Interviewer: How does a small protein grip a surface where greasy side chains lie among charges and exposed backbone? That is the problem posed by this site on a response regulator receiver domain-containing protein from Pseudomonadota.

The target sequence is: MITQARVCIVDDDDGVRESIASFFASVGMSVATFRAAEDLLSSERLPIADFVVSDLHMPGMSGVGLLQEVRARRPDLPVVIMTAFGTAEARAQATQLGVHAFLCKPVDPENLLVLIRTALVGDTANQ

The starting minibinder, 64 residues long, is: MKKKYKYKEAKEILKEKFKGEKGLKPVSNRFGFGLFSRLSHMGLKKYTEEELVETYKATAKRLQ

Predicted starting complex, target first:
């Protein structure tokens, strides 16, 4: 169930960050937003997060860098990377690190909800 | 020459511009994410009214 899911969003673009937060909140998720990967990694939200959605290209740590750090701390936490431009190199790195999905913007809201639901059901089996 | 708007202003412009139009969805949270995701793909963080209108129509067509 996506209702009550704790989702962390990392994107330095105000329009994307605020619009996706509003969307997720409207379907009942508990949303925290961060403009930088380092802010998420230092947050008390990371230990309790159910799902992470991150941009790829950000000042400082990239989304692939964030994925690597999340895997070290929360090996089972699903991470989705969204990007305006995906390269084969970035996709390959994310795949090797176990990214849940690597999506190119513009992202279909329905598809993103399906991806989150799938990740959360996999945790509880028979959903 | 053309005025550019940030996210909050852009939402209000779209709400006003499309509140009475048939065949196009009103600005909603789900629609809003699709729209701003598309604007981000175009590399835009501030938007002209023209960019907003065209992107709105493209987003509405994809999110049926």
């Amino acid at each position: 169930m996506i209702t009550q899911a704790r989702v962390c969003i990392v994107d330095d673009d105000d329009g994307v960050r605020e619009s996706i937060a509003s969307f997720f909140a409207s379907v009942g998720m508990s949303v925290a937003t961060f403009r930088a990967a380092e802010d998420l990694l230092s947050s008390e939200r990371l230990p309790i997060a159910d799902f992470v959605v991150s941009d790829l290209h950000m000042p400082g740590m990239s989304g692939v860098g964030l994925l690597q750090e999340v895997r070290a701390r929360r090996p089972d936490l699903p991470v989705v990377i969204m990007t305006a431009f995906g390269t084969a190199e970035a996709r390959a790195q994310a795949t090797q690190l176990g990214v849940h999905a690597f999506l190119c913007k513009p992202v279909d809201p329905e598809n993103l909800l399906v991806l989150i639901r799938t990740a959360l059901v996999g945790d509880t089996a028979n959903q | 020459m053309k005025k550019k708007y940030k996210y909050k202003e852009a939402k209000e412009i779209l709400k006003e511009k499309f509140k009475g139009e048939k065949g196009l969805k009103p600005v909603s949270n789900r629609f809003g994410f699709g729209l701003f995701s598309r604007l981000s793909h175009m590399g835009l963080k501030k938007y002209t009214e023209e960019e907003l209108v065209e992107t709105y129509k493209a987003t509405a067509k994809r999110l049926q």

Designer: Every structure and outcome here comes from a computational model, so the effects are plausible but untested by experiment. The binder mainly uses its second helix. Its Phe33 lies against a hydrophobic patch that includes the target's Ile20, Phe23, Val107 and Leu112, while its Arg30 and Lys45 form salt bridges with the target's Glu110 and Asp12, respectively.

Interviewer: What does Ser37→Trp do in the binder's second helix?

Designer: It is predicted to diminish binding. Serine rests against the target's Pro106 and hydrogen-bonds to the backbone of Val107. With tryptophan, the binder has no reliable placement. Probably the large ring both sacrifices that bond and crowds a close approach.

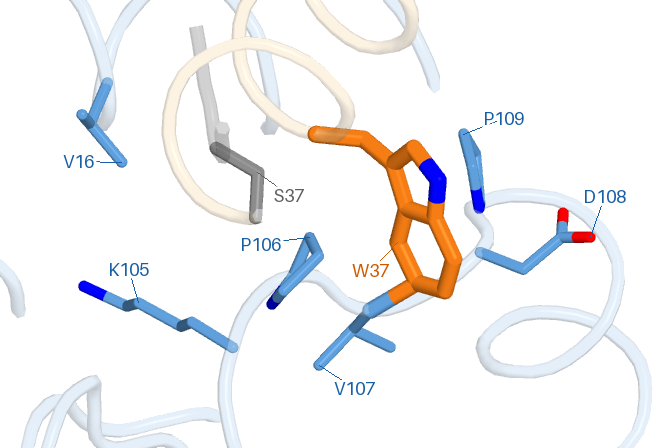
Ser37→Trp near the target's Pro106 and Val107, with the old side chain gray, the new one orange and target residues blue. In every panel, a dashed line is a polar contact in that particular model; a bond that most other predictions lack is treated as absent in the text.

Interviewer: And Phe36→Trp, one position earlier?

Designer: This variant ranks worse than the start. Phenylalanine lies against the target's Gly15 and Ser19, small residues that let a ring approach their helix closely. The variant's pose is uncertain, but tryptophan may be too broad for that spot.

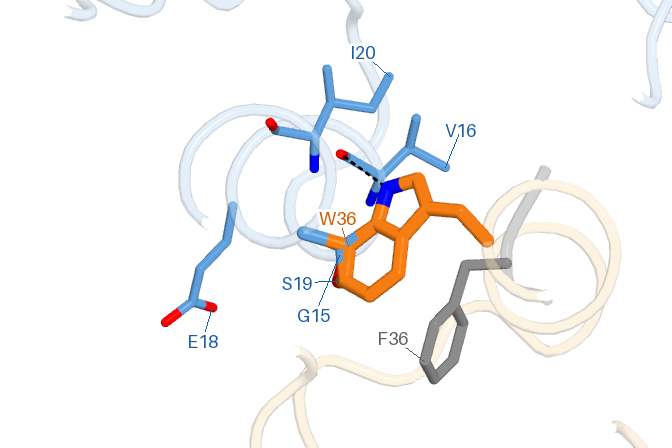
Phe36→Trp beside the target's Gly15, Val16 and Ser19.

Interviewer: What about Arg30→Glu/Phe36→Tyr?

Designer: The pair is predicted to be damaging, and no dependable complex emerges. Glutamate would put a negative charge where arginine pairs with the target's Glu110, while tyrosine adds a hydroxyl that needs room and a partner. Either could be responsible.

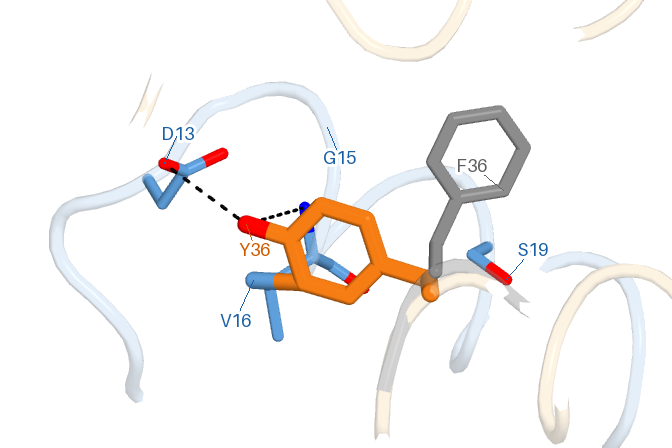
Phe36→Tyr with the target's Asp13, Gly15, Val16 and Ser19.

Interviewer: How does Leu63→Tyr fare in the third helix?

Designer: It is predicted to be tolerated, ranking about level with the start, which remains the best design so far. Both side chains only graze the target's Asp108 and Pro109, so the ring seems to add little. Elsewhere, the binder's Arg38 loses contact with the target's Pro106.

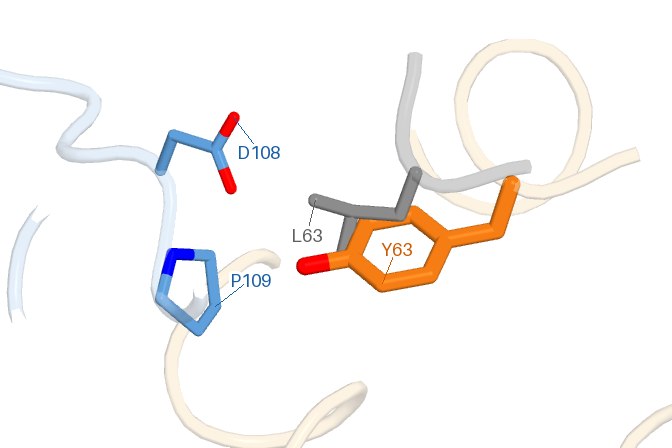
Leu63→Tyr near the target's Asp108 and Pro109.

Interviewer: What happens with Arg30→Ile/Phe36→Arg?

Designer: Predicted binding diminishes. Isoleucine cannot keep the salt bridge to the target's Glu110, and arginine brings a flexible, charged chain to where a flat ring covers Gly15 and Ser19. The model cannot place this variant with confidence, and the two effects cannot be separated.

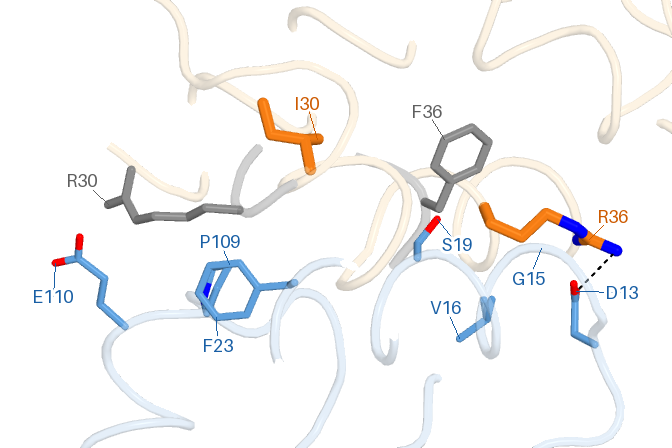
Arg30→Ile/Phe36→Arg with the target's Gly15, Ser19, Phe23 and Glu110.

Interviewer: And Arg30→Phe/Lys45→Asn?

Designer: That ranks worse, so the starting design stays. Arg30 and the loop residue Lys45 reach the target's Glu110 and Asp12, and these replacements remove both positive charges. Poorer charge matching is a reasonable inference, though there is no trustworthy pose to confirm it.

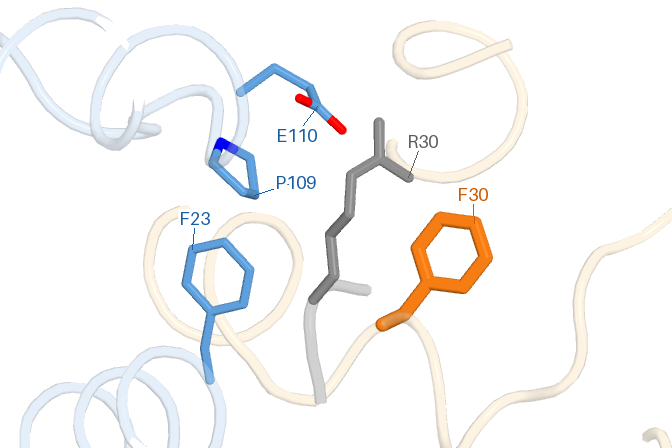
Arg30→Phe, overlaid on the earlier design's pose, near the target's Phe23, Pro109 and Glu110.

Interviewer: What does Arg38→Asn do in the second helix?

Designer: It is predicted to boost binding, giving a new best design so far. Asparagine rests on the target's Pro106 just as arginine does, and the binder's Arg62 now joins it from the third helix. A shorter, neutral side chain may leave Arg62 more room and less repulsion.

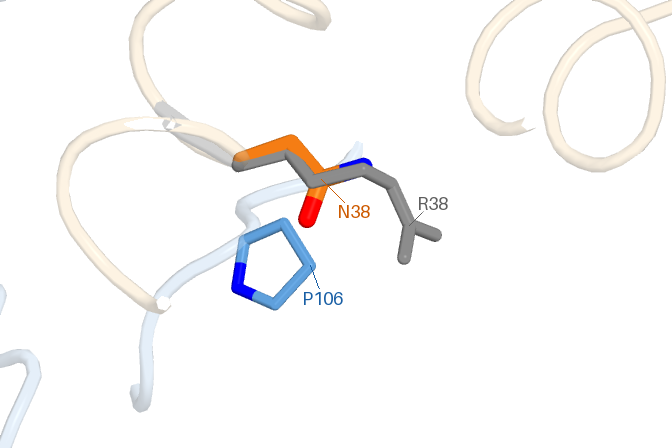
Arg38→Asn beside the target's Pro106.

Interviewer: With Asn38 in place, what about His41→Phe?

Designer: It ranks far worse. Histidine, late in the second helix, touches the target's Lys105 and Pro106 and hydrogen-bonds to the Lys105 backbone. The variant finds no convincing placement. Perhaps a larger, wholly nonpolar ring fits badly against that backbone.

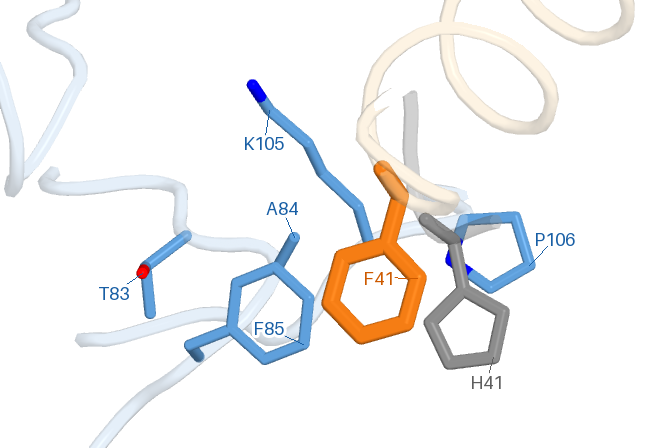
His41→Phe, overlaid on the earlier design's pose, near the target's Ala84, Phe85, Lys105 and Pro106.

Interviewer: And Gly32→Leu, earlier in that helix?

Designer: This is predicted to be strongly advantageous, and it is carried forward. Direct contacts do not explain it, since both residues merely brush the target's Ser19. Elsewhere, the binder's Tyr7 regains a contact with Ser19, and its Asn29 loses one with Ser26. Leucine favors a helix much more than glycine does, so it may steady the binding helix.

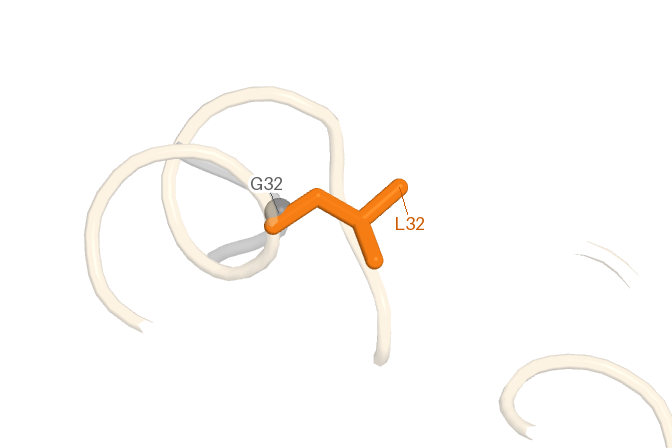
Gly32→Leu, with no target residue close enough to be drawn.

Interviewer: What comes of Phe33→Glu?

Designer: It is predicted to be severely damaging. Phenylalanine sits among the target's Ile20, Phe23, Val107, Pro109 and Leu112, and with glutamate the binding pose becomes uncertain. The likely cost is twofold: hydrophobic packing disappears, and a charged group would have to shed water to enter a greasy patch.

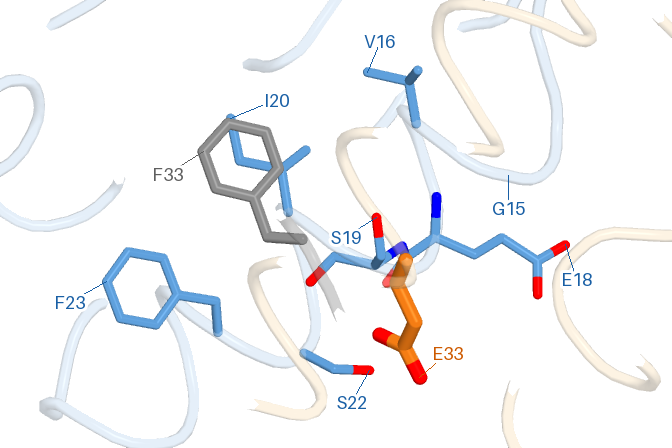
Phe33→Glu, overlaid on the earlier design's pose, near the target's Ser19, Ile20 and Phe23.

Interviewer: How about Leu32→Ser/Leu63→Lys?

Designer: The variant ranks far worse and cannot be placed reliably. In the best design so far, Leu63 has settled against the target's Asp108 and Pro109, while Leu32 hardly reaches Ser19. Serine may weaken the second helix and lysine may disturb the packing of the third, but neither is examined alone.

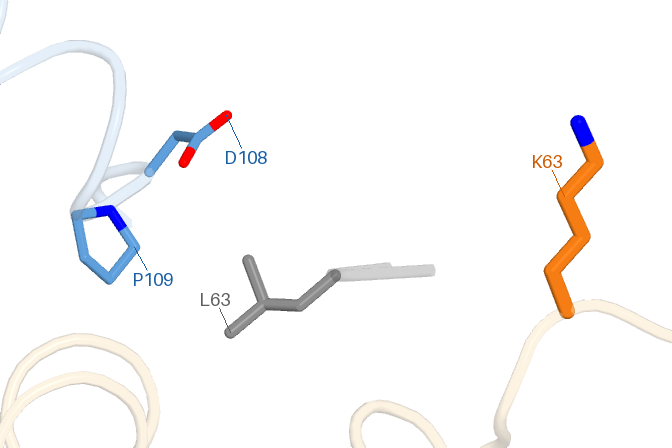
Leu63→Lys, overlaid on the earlier design's pose, near the target's Asp108 and Pro109.

Interviewer: What about Gly34→Ala/His41→Ala?

Designer: Together they are predicted to boost binding, and both are kept. Ala34 rests on the target's Pro109, which glycine only skims. Ala41 still touches the target's Lys105 but gives up the backbone hydrogen bond. The binder's Ser37 also loses contact with Pro106, and its Leu63 with Asp108 and Pro109. Alanine's preference for helices may contribute, though neither replacement can take the credit alone. The histidine's bond appears dispensable here, which suggests that phenylalanine's trouble at position 41 is bulk or shape.

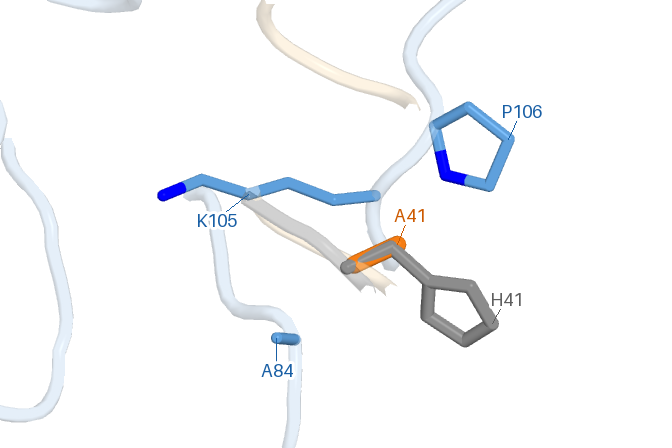
His41→Ala with the target's Ala84, Lys105 and Pro106.

Interviewer: On that background, what does Ser37→Val do?

Designer: It is predicted to diminish binding sharply. Valine contacts the target's Lys105, Pro106 and Val107, but has no hydroxyl to bond with the Val107 backbone. The binder's Phe33 also loses its contact with Val107, and its Asn38 and Arg62 lose theirs with Pro106. The new packing apparently cannot repay the lost bond and the disturbed neighbors.

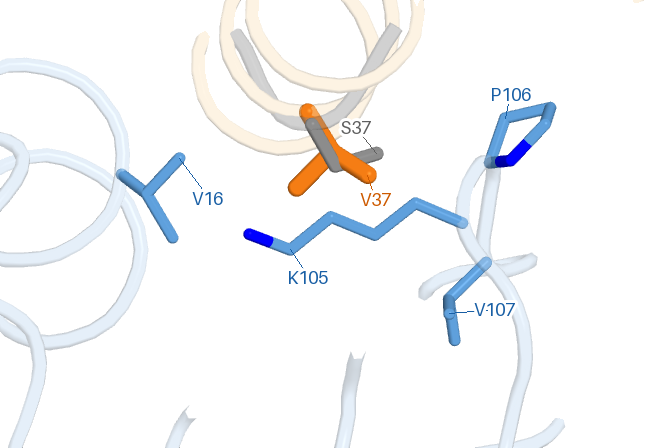
Ser37→Val among the target's Val16, Lys105, Pro106 and Val107.

Interviewer: And the combination Ala34→Tyr/Ser37→Val?

Designer: It ranks far worse than the best design so far. Tyr34 lies along the target's Val107, Asp108 and Pro109 and hydrogen-bonds to Asp108, while Val37 trades serine's bond for contacts with Val16, Lys105 and Pro106. The binder's Arg30 switches its salt bridge from Glu110 to Asp108, its Phe33 leaves Phe23, and its Asn38 leaves Pro106. Valine alone is already very damaging in the predictions, and tyrosine does not rescue it.

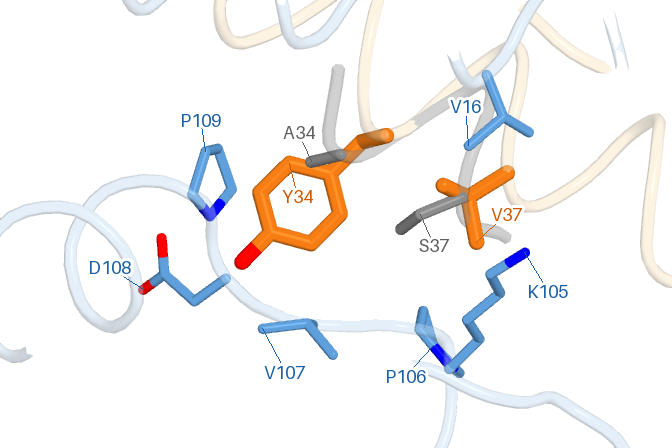
Ala34→Tyr/Ser37→Val with the target's Val16 and Lys105 through Pro109.

Interviewer: What does Lys25→Glu change?

Designer: The charge reversal is predicted to be tolerated, with the ranking essentially unchanged, and it is not carried forward. Neither residue makes lasting contact with the target from this binder loop, which probably explains the indifference.

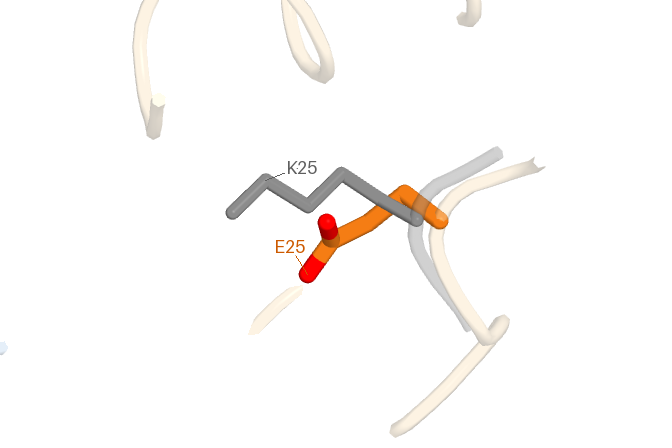
Lys25→Glu, with no target residue near enough to be shown.

Interviewer: And Ser37→Val/Tyr47→Phe?

Designer: This pair is predicted to be highly damaging. Ser37's bond to the target's Val107 is no longer possible, and the binder's loop residue Tyr47, which only grazes Asp13 and Gly15, loses its hydroxyl. No reliable pose results. Valine could account for the whole decline, so the effect of Phe47 remains unknown.

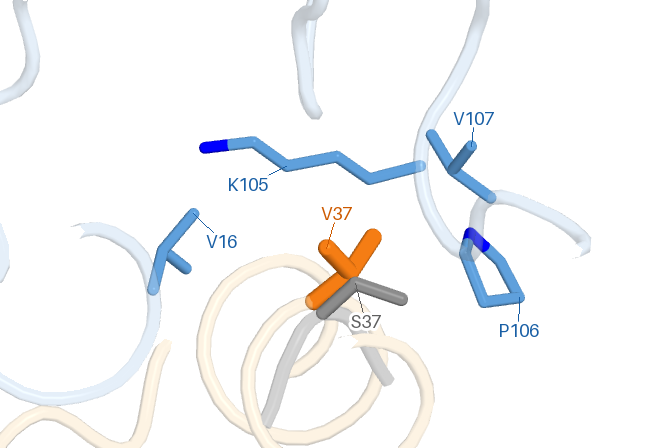
Ser37→Val, overlaid on the earlier design's pose, near the target's Val16, Lys105, Pro106 and Val107.

Interviewer: Which design ranks best overall?

Designer: The one carrying Gly32→Leu/Gly34→Ala/Arg38→Asn/His41→Ala. It ranks far better than the start, and its interface is predicted with confidence.

Its sequence is: MKKKYKYKEAKEILKEKFKGEKGLKPVSNRFLFALFSNLSAMGLKKYTEEELVETYKATAKRLQ

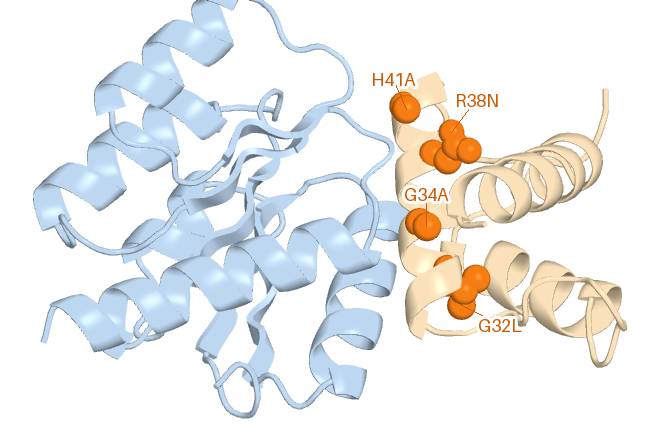
The whole final complex, with the target pale blue, the binder pale orange and the side chains that differ from the start as orange spheres.

Interviewer: So what does this target want from a binder?

Designer: The predictions favor a helix with phenylalanine at position 33 on the hydrophobic patch, serine at 37 bonded to the target's Val107 backbone, and phenylalanine at 36 over Gly15 and Ser19. They favor keeping the binder's positive Arg30 and Lys45 opposite Glu110 and Asp12, although that evidence comes from paired replacements. The binder's Tyr7, Asn29 and Ser40 also make contacts, but no variant tests them.

Around that core, the predictions favor helix-friendly leucine at 32, alanines at 34 and 41 taken together, and asparagine at 38, sharing the target's Pro106 with the binder's Arg62. They argue against glutamate at 33, tryptophan at 36, phenylalanine at 41, and valine or tryptophan at 37, where a small side chain with a well-placed hydroxyl appears to be worth more than extra hydrophobic contact.